How does a small protein hold onto a surface that mixes greasy side chains with charges of both signs? Burying the greasy ones is generally favourable, but each charge taken out of water needs a suitable partner. That is the problem posed by this site on GDP-mannose pyrophosphatase from Pseudomonadota.

The target sequence: MLSRSVVFENTVFSVFADHIADNSGHQVERYLSVLPKYLVDDSIAGVAVIPVANERIGLIRIFRHPVGRWSWEAIKGHVEPDENIQAAAVRELQEEAGFSVLPDALLDLGFTAPEAGVIKARTRLFAVDVEQSAARTVAGELGHGEMVFYSRGEIEMLIAEGEIEDASTLVLLFKYWFQQHERP

The starting design, a 72-residue minibinder: MSEREMRRLVRKMLRQMKALSRELVANGASKEEVREAVAAFIQRNAGKFSDSDVRFLRNVAPDFIDDALWER

Modelled complex:
């Protein structure tokens, strides 16, 4: 990076124009970069979690204002100040679906970077075994609908028909199934 | 009927529900009219599917209806 200019900021993000060059002489004078003001380990902005019961996966129906439609997603949320990543996942499970789990119950599935060409932000990915009967409908959060537990075959049909578009959700599902395939 | 054949039939049903929703919205149907038509379409075909497949189709129907309204 040759230089960096702040072009916008608020309490949650800084937006930069970066003058960058590679070793081959390619340059961009004003590369757009967005940095969250709060990151854990200088890179982690959020978590995504799938609750699993009897080989079925819980997804929530979410409305996303920028794209103006409902879709099925994992439980997701931002990390909060002074919160470790496991605590964020546990908190989101409780807030979104009423599950109470211990941090040690989380299966760590690594990371995804939802928009790595623009935003310095990674999402930490988890799965956790739950009792489906422990789920509670959490009313009243803007843009959140019900949780439904789907079989793998049902989720594969949703993906094929374009009803799951969230990148973090798709990566999480892939990583979960890939790890389960490696276990006999 | 095999599991593979059943999944193909369920996917065909999903596409038909999407097409029905889009056609009705293009012809000026209200959200409630589209909802009722899709519910009736699922019910007319329910005998071809397991209870869990019918429940699946009903769970996803609101998405297709909302998508069709958004696309107009």
């Amino acid at each position: 990076m040759l230089s960096r200019s702040v072009v916008f900021e608020n309490t949650v993000f800084s937006v930069f124009a970066d003058h960058i060059a590679d070793n081959s002489g390619h340059q961009v004078e004003r590369y757009l970069s967005v940095l969250p003001k709060y990151l854990v380990d200088d890179s982690i902005a959020g978590v995504a979690v799938i609750p699993v019961a009897n080989e079925r996966i819980g997804l929530i129906r979410i409305f996303r204002h920028p794209v103006g439609r409902w879709s099925w997603e994992a439980i997701k949320g931002h990390v909060e100040p002074d919160e470790n990543i496991q605590a964020a996942a546990v908190r989101e499970l409780q807030e979104e679906a009423g599950f109470s789990v211990l941090p040690d119950a989380l299966l760590d599935l690594g990371f995804t970077a939802p928009e790595a060409g623009v935003i310095k932000a990674r999402t930490r990915l988890f799965a956790v075994d739950v009792e489906q009967s422990a789920a509670r409908t959490v009313a009243g959060e803007l843009g959140h609908g019900e949780m439904v537990f789907y079989s793998r075959g049902e989720i594969e049909m949703l993906i094929a028909e374009g009803e799951i578009e969230d990148a973090s959700t798709l990566v999480l599902l892939f990583k979960y199934w890939f790890q389960q395939h490696e276990r006999p | 009927m095999s599991e593979r054949e059943m999944r193909r039939l369920v996917r065909k049903m999903l596409r038909q529900m999407k097409a029905l929703s889009r056609e009705l919205v293009a012809n000026g149907a209200s959200k409630e009219e589209v909802r009722e038509a899709v519910a009736a379409f699922i019910q007319r075909n329910a005998g071809k599917f397991s209870d869990s497949d019918v429940r699946f189709l009903r769970n996803v129907a609101p998405d297709f209806i909302d998508d069709a309204l958004w696309e107009r």

Every structure here is computed rather than measured, and each verdict on binding is a prediction drawn from a modelled interface. All changes are made in the binder, and each design is built from, and compared with, the best design so far. We begin with a binder that the modelling cannot place reliably on the target.

How is the favourability of binding affected by changing Arg7 to Val and Leu14 to Tyr?

Prediction: It goes down. These changes in the first helix remove a positive charge and replace an aliphatic side chain with an aromatic one. Neither design has a dependable position on the target, so contacts cannot tell us why.

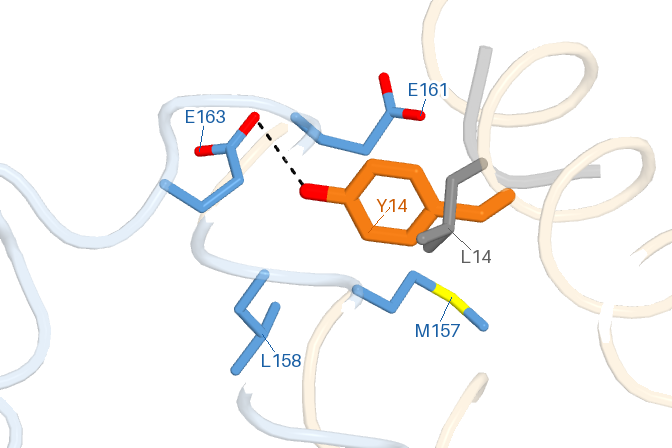
Leu14 to Tyr near target Met157, Leu158, Glu161 and Glu163, with the old side chain gray, the new one orange and target residues blue. Here and below, any dashes link polar atoms that lie close in one sampled model; some don't hold up in repeat predictions, and the text doesn't count them.

Does changing Lys18 to Val and Pro62 to Ala strengthen the binder's hold?

Prediction: No, binding gets weaker. The first helix loses a positive charge and the third loses a rigid proline. The placement remains uncertain, leaving no contacts to interpret, and we keep the starting design.

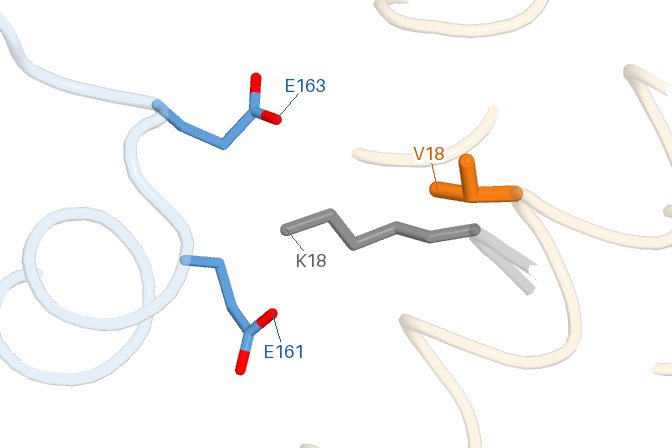
Lys18 to Val, with target Glu161 and Glu163.

Are Arg11 to Trp and Lys18 to Arg expected to increase affinity?

Prediction: Yes, an increase is expected, and we carry both forward. The binder now settles into a definite position. Trp11 lies against target Met157, Ala160 and Glu161 and hydrogen-bonds to that glutamate. Arg18 forms salt bridges with target Glu161 and Glu163 and a hydrogen bond to the Glu161 backbone. A broad ring suits the greasy patch and a positive charge suits the acids, so either change could be responsible.

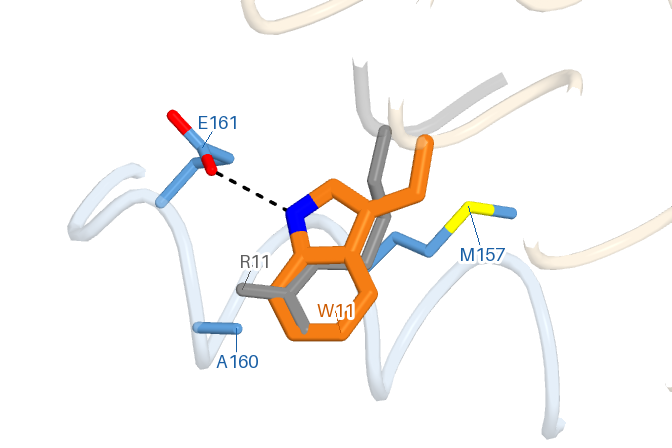
Arg11 to Trp, with target Met157, Ala160 and Glu161.

Better, worse or a tie: what do we make of Phe56 to Leu with Asp63 to Glu?

Prediction: Much worse. Both positions are in the third helix, where Phe56 rests against target Tyr150, Glu154, Met157 and Leu158, and Asp63 pairs with target Arg61 and hydrogen-bonds to Trp72. The new design loses its clear placement. Leucine may fill the hydrophobic patch less well, or the longer acid may sit badly beside target Glu163.

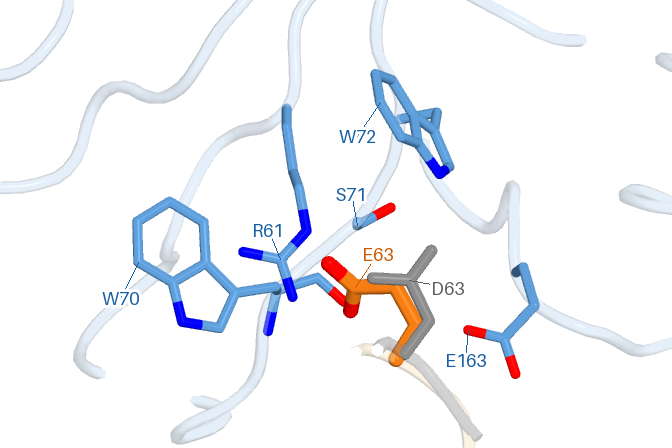
Asp63 to Glu, overlaid on the earlier design's pose, with target Arg61, Trp70, Ser71, Trp72 and Glu163.

What happens to the favourability of binding with Val60 to Ile and Asp67 to Met?

Prediction: It falls sharply. Val60 nestles against target Tyr150 and Leu158, while Asp67 forms a salt bridge with target Arg69. After the changes, no reliable arrangement emerges. Isoleucine's extra carbon may crowd a snug spot, and methionine offers the arginine no polar partner.

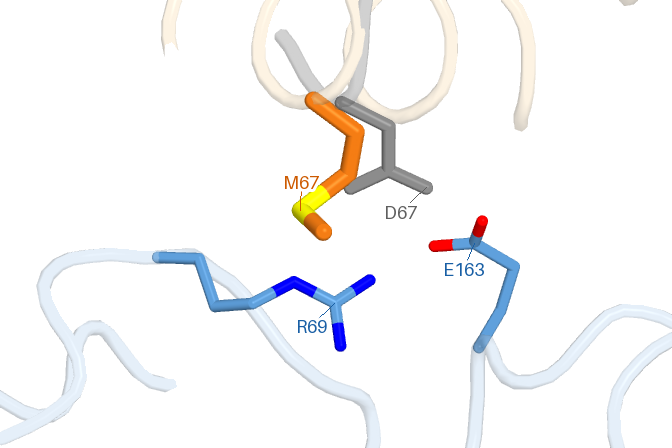
Asp67 to Met, overlaid on the earlier design's pose, with target Arg69 and Glu163.

Do Arg7 to Lys and Asn59 to Ile tighten the binder's grip?

Prediction: No, binding gets much weaker. Arg7 lies along target Glu156 and Met157, pairing with the acid, and Asn59 just grazes target Trp72, Val148 and Tyr150. The binder's position becomes uncertain. Since lysine keeps the charge, we might suspect the branched isoleucine, but this pair cannot settle the matter.

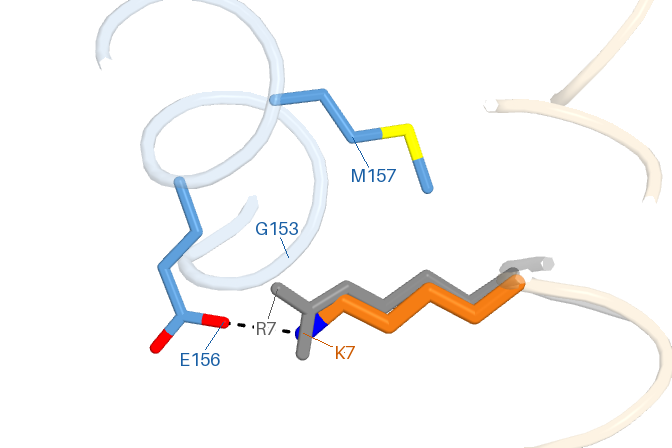
Arg7 to Lys, with target Gly153, Glu156 and Met157.

Should we expect higher affinity from Pro62 to Ser and Asp67 to Glu?

Prediction: No; a decrease is expected. Pro62 only brushes target Arg61, while Asp67 sits between an attractive charge, target Arg69, and a repulsive one, target Glu163. The new design cannot be placed with confidence. Lengthening the acid may upset that balance, or removing proline may reshape the helix.

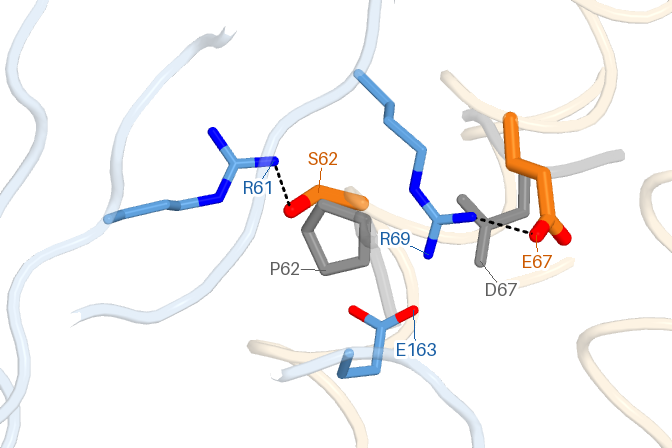
Asp67 to Glu and Pro62 to Ser, with target Arg61, Arg69 and Glu163.

Is a design with Trp11 to Met and Asp67 to Asn better, worse or tied?

Prediction: Better, and it becomes the best design so far. Met11 still covers target Met157 and Glu161, though the hydrogen bond and the Ala160 contact go. Asn67 gives up the salt bridge, instead lying against target Arg69 and Trp70 and hydrogen-bonding to the latter's backbone. A neutral amide plausibly helps by staying polar without repelling target Glu163.

Other contacts shift too, which further divides the credit. Binder Arg15 now pairs with target Glu161, and Asn59 settles onto target Val148 and Tyr150, while binder Leu14 and Phe64 each lose some packing.

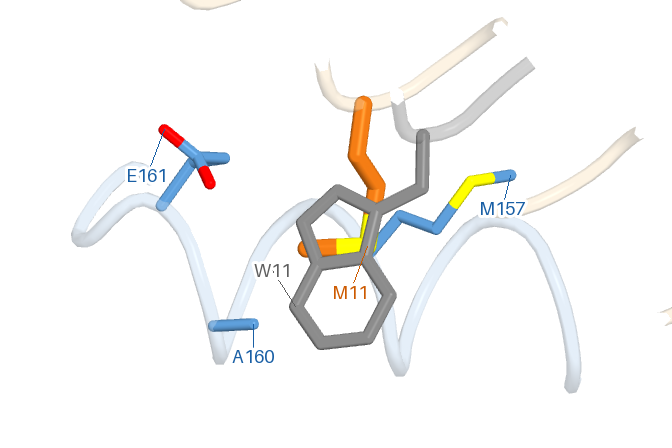
Trp11 to Met, with target Met157, Ala160 and Glu161.

How does the favourability of binding respond to Phe64 to Met and the binder's Trp70 to Tyr?

Prediction: It goes down. Met64 touches target Glu163 as the phenylalanine does, and Tyr70 keeps the contact with target Phe63 while adding Gly68. Target Arg69 gains a salt bridge from binder Glu71, but also a like-charged neighbour in binder Arg22. These mixed contacts do not explain the decline.

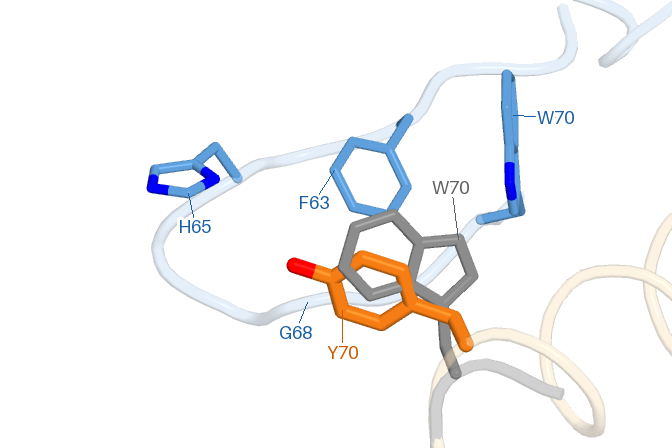
Binder Trp70 to Tyr, with target Phe63, His65, Gly68 and Trp70.

Does the binder hold on more firmly with Arg18 to Asn and Phe56 to Asn?

Prediction: No, binding gets far weaker. Arg18 grips target Glu161 by both side chain and backbone, and Phe56 covers the patch around target Tyr150 and Leu158. With asparagines there, the binder has no settled position. A short, neutral amide can supply neither the salt bridge nor the broad greasy surface, so both losses may count.

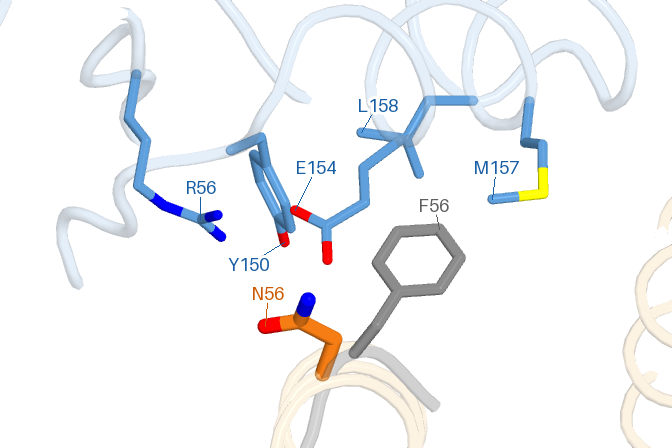
Phe56 to Asn, overlaid on the earlier design's pose, with target Arg56, Tyr150, Glu154, Met157 and Leu158.

Is affinity expected to rise with Met11 to Trp and Asn59 to Met?

Prediction: No; a large decrease is expected. Met11 rests on target Met157 and Glu161, and Asn59 on target Val148 and Tyr150, but the new design has no trustworthy placement. We have already seen tryptophan accommodated at position 11, so suspicion leans toward the longer side chain at 59.

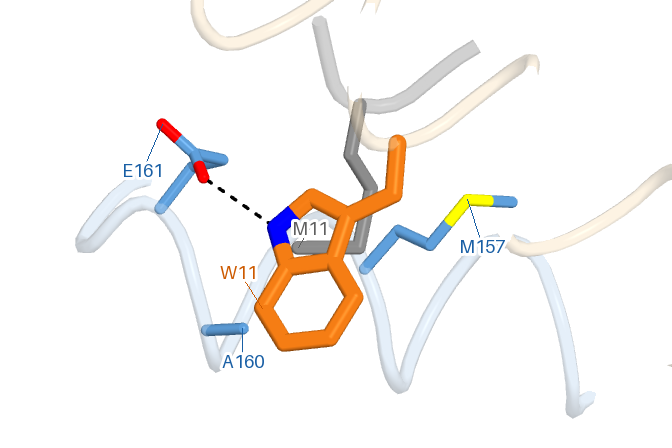
Met11 to Trp, with target Met157, Ala160 and Glu161.

Which label fits Leu14 to Ser with Asn59 to Ala: better, worse or tie?

Prediction: Worse, by a wide margin. Leu14 makes only glancing contact with target Glu161, whereas Asn59 fits against target Val148 and Tyr150. Shrinking both leaves the binder's position unresolved. Alanine may leave a gap at the interface, and serine may destabilize the first helix.

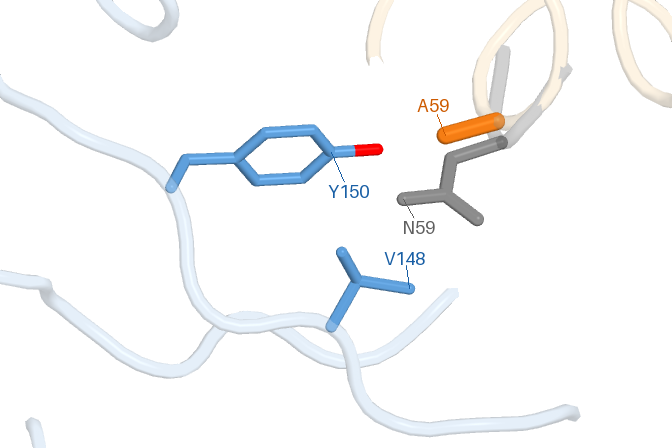
Asn59 to Ala, with target Val148 and Tyr150.

How is the favourability of binding affected by Val60 to Ile and Asn67 to His?

Prediction: It drops steeply. Val60 touches target Leu158, and Asn67 hydrogen-bonds to the backbone of target Trp70. With both enlarged, the modelling finds no convincing fit. Histidine's ring may not reproduce the amide's geometry. This is also the second large decline involving Ile60, which suggests limited room there without proving it.

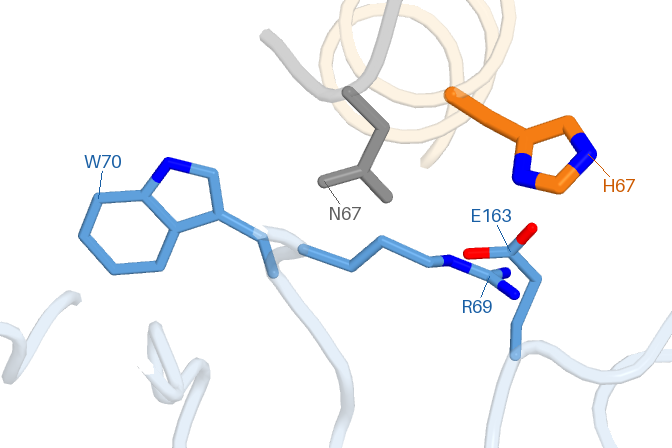
Asn67 to His, with target Arg69, Trp70 and Glu163.

Do Asp63 to Asn and the binder's Trp70 to Asn strengthen its hold?

Prediction: Yes, they strengthen binding greatly, and we keep both. Asp63 has a salt bridge to target Arg61 and a hydrogen bond to Trp72, but sits close to the negative Glu163. Asn63 gives up those two bonds, hydrogen-bonds to Arg61 instead and stays against target Trp70. Binder Asn70 only skims target Phe63, where the tryptophan packs, and binder Arg22 moves near target Arg69.

Relief of repulsion at position 63 is an appealing explanation, echoing position 67, though removing the bulky ring at 70 may also contribute.

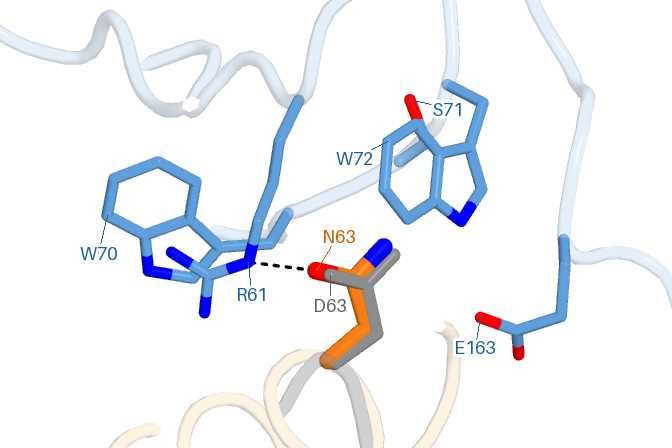
Asp63 to Asn, with target Arg61, Trp70, Ser71, Trp72 and Glu163.

Would we expect greater affinity from Arg7 to Gln and Leu14 to Met?

Prediction: Yes, an increase is expected, making this the best design so far. Gln7 stays against target Met157 but loses the salt bridge to Glu156. Met14 leans on target Glu161 just as the leucine does, and binder Val60 loses contact with target Leu158. The contacts do not account for the gain, though the salt bridge appears dispensable.

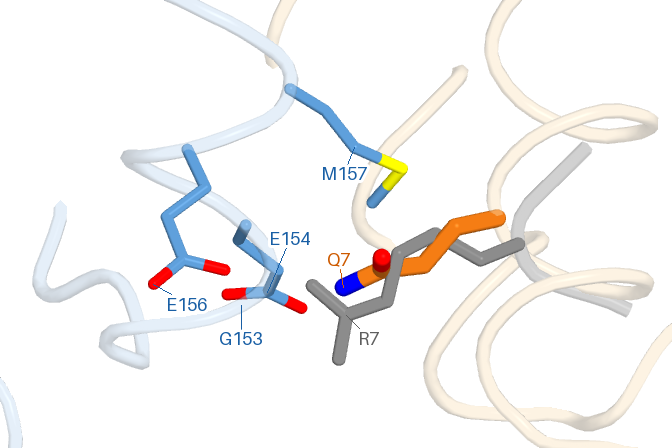
Arg7 to Gln, with target Gly153, Glu154, Glu156 and Met157.

Better, worse or a tie for Arg18 to Lys with Asn63 to Phe?

Prediction: Far worse. Lys18 keeps arginine's bonds to target Glu161 and Glu163. Asn63, by now hydrogen-bonded to both target Arg61 and Glu163, gives way to a ring that presses on target Trp70, Ser71, Trp72 and Glu163 but can make neither bond. Binder Asp66 also shifts from target Trp70 toward Arg61. Position 63 is the likelier cause, since a greasy ring is a poor partner for these charges.

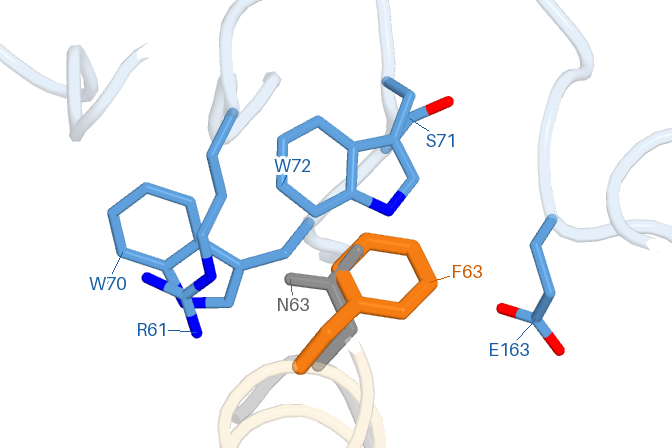
Asn63 to Phe, with target Arg61, Trp70, Ser71, Trp72 and Glu163.

What do Ser52 to Lys and Phe56 to Lys do to the favourability of binding?

Prediction: It goes down a long way. Ser52 is at the rim, hardly reaching target Glu154, while Phe56 covers target Tyr150, Met157 and Leu158. The binder again loses its defined position. Lysines could in principle pair with Glu154, but putting a charge on the hydrophobic patch probably costs more.

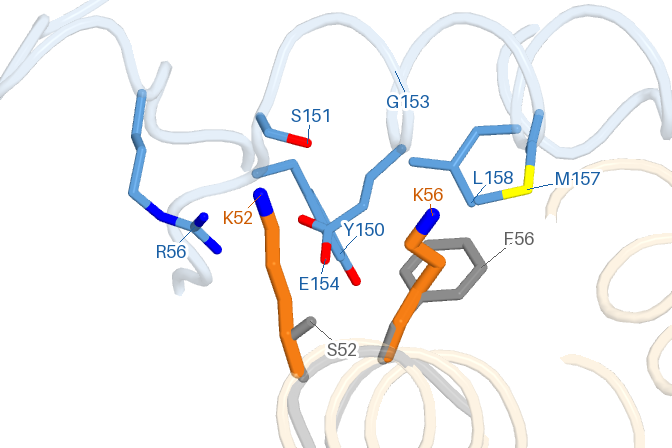
Phe56 to Lys and Ser52 to Lys, overlaid on the earlier design's pose, with target Tyr150, Glu154, Met157 and Leu158.

Is the binder's grip strengthened by Val10 to Ala and Arg15 to Tyr?

Prediction: No, binding gets weaker. Ala10 still meets target Met157, though with a smaller side chain. Arg15 lies along target Glu161 and forms a salt bridge with it, whereas Tyr15 scarcely reaches it. Losing that charge pair is a reasonable explanation, perhaps compounded by thinner packing at position 10.

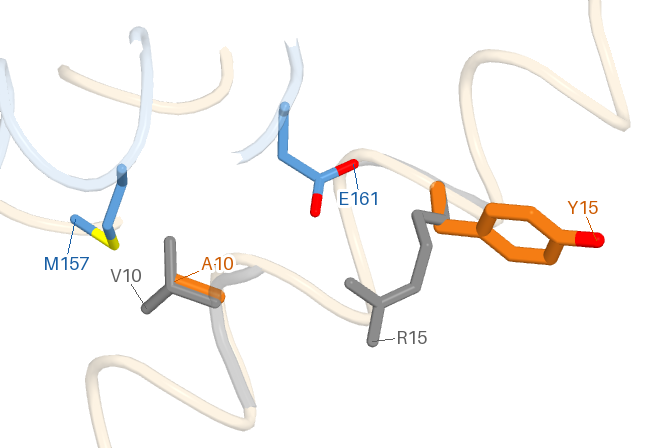
Val10 to Ala and Arg15 to Tyr, with target Met157 and Glu161.

The best design overall is therefore the one that introduces Gln7 and Met14, while inheriting Met11, Arg18, Asn63, Asn67 and Asn70. It has a confidently modelled interface and is predicted to bind far better than the start.

Its sequence: MSEREMQRLVMKMMRQMRALSRELVANGASKEEVREAVAAFIQRNAGKFSDSDVRFLRNVAPNFIDNALNER

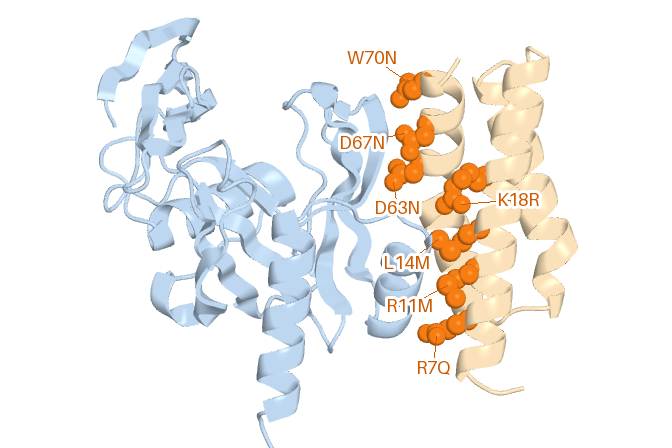
The whole final complex, with the target pale blue, the binder pale orange and side chains that differ from the start as orange spheres.

So what does this target want from a binder? Because the changes come in pairs, each preference is an inference. From the first helix, the predictions favor uncharged side chains at 7, 10, 11 and 14 lying over target Met157 and Glu161, and positive ones at 15 and 18 to meet target Glu161 and Glu163.

From the third helix, they favor Phe56 on the patch formed by target Tyr150, Met157 and Leu158, with compact Asn59 and Val60 beside it. Every design that replaces one of these three is predicted to fare much worse. Where target Arg61 and Arg69 lie near Glu163, they favor small neutral amides at 63 and 67, which can hydrogen-bond without bringing in another negative charge.

The predictions argue against swapping out the aromatic ring at 56, enlarging 59 or 60, putting longer acids or bulky side chains at 63 and 67, and removing the positive charges that face target Glu161.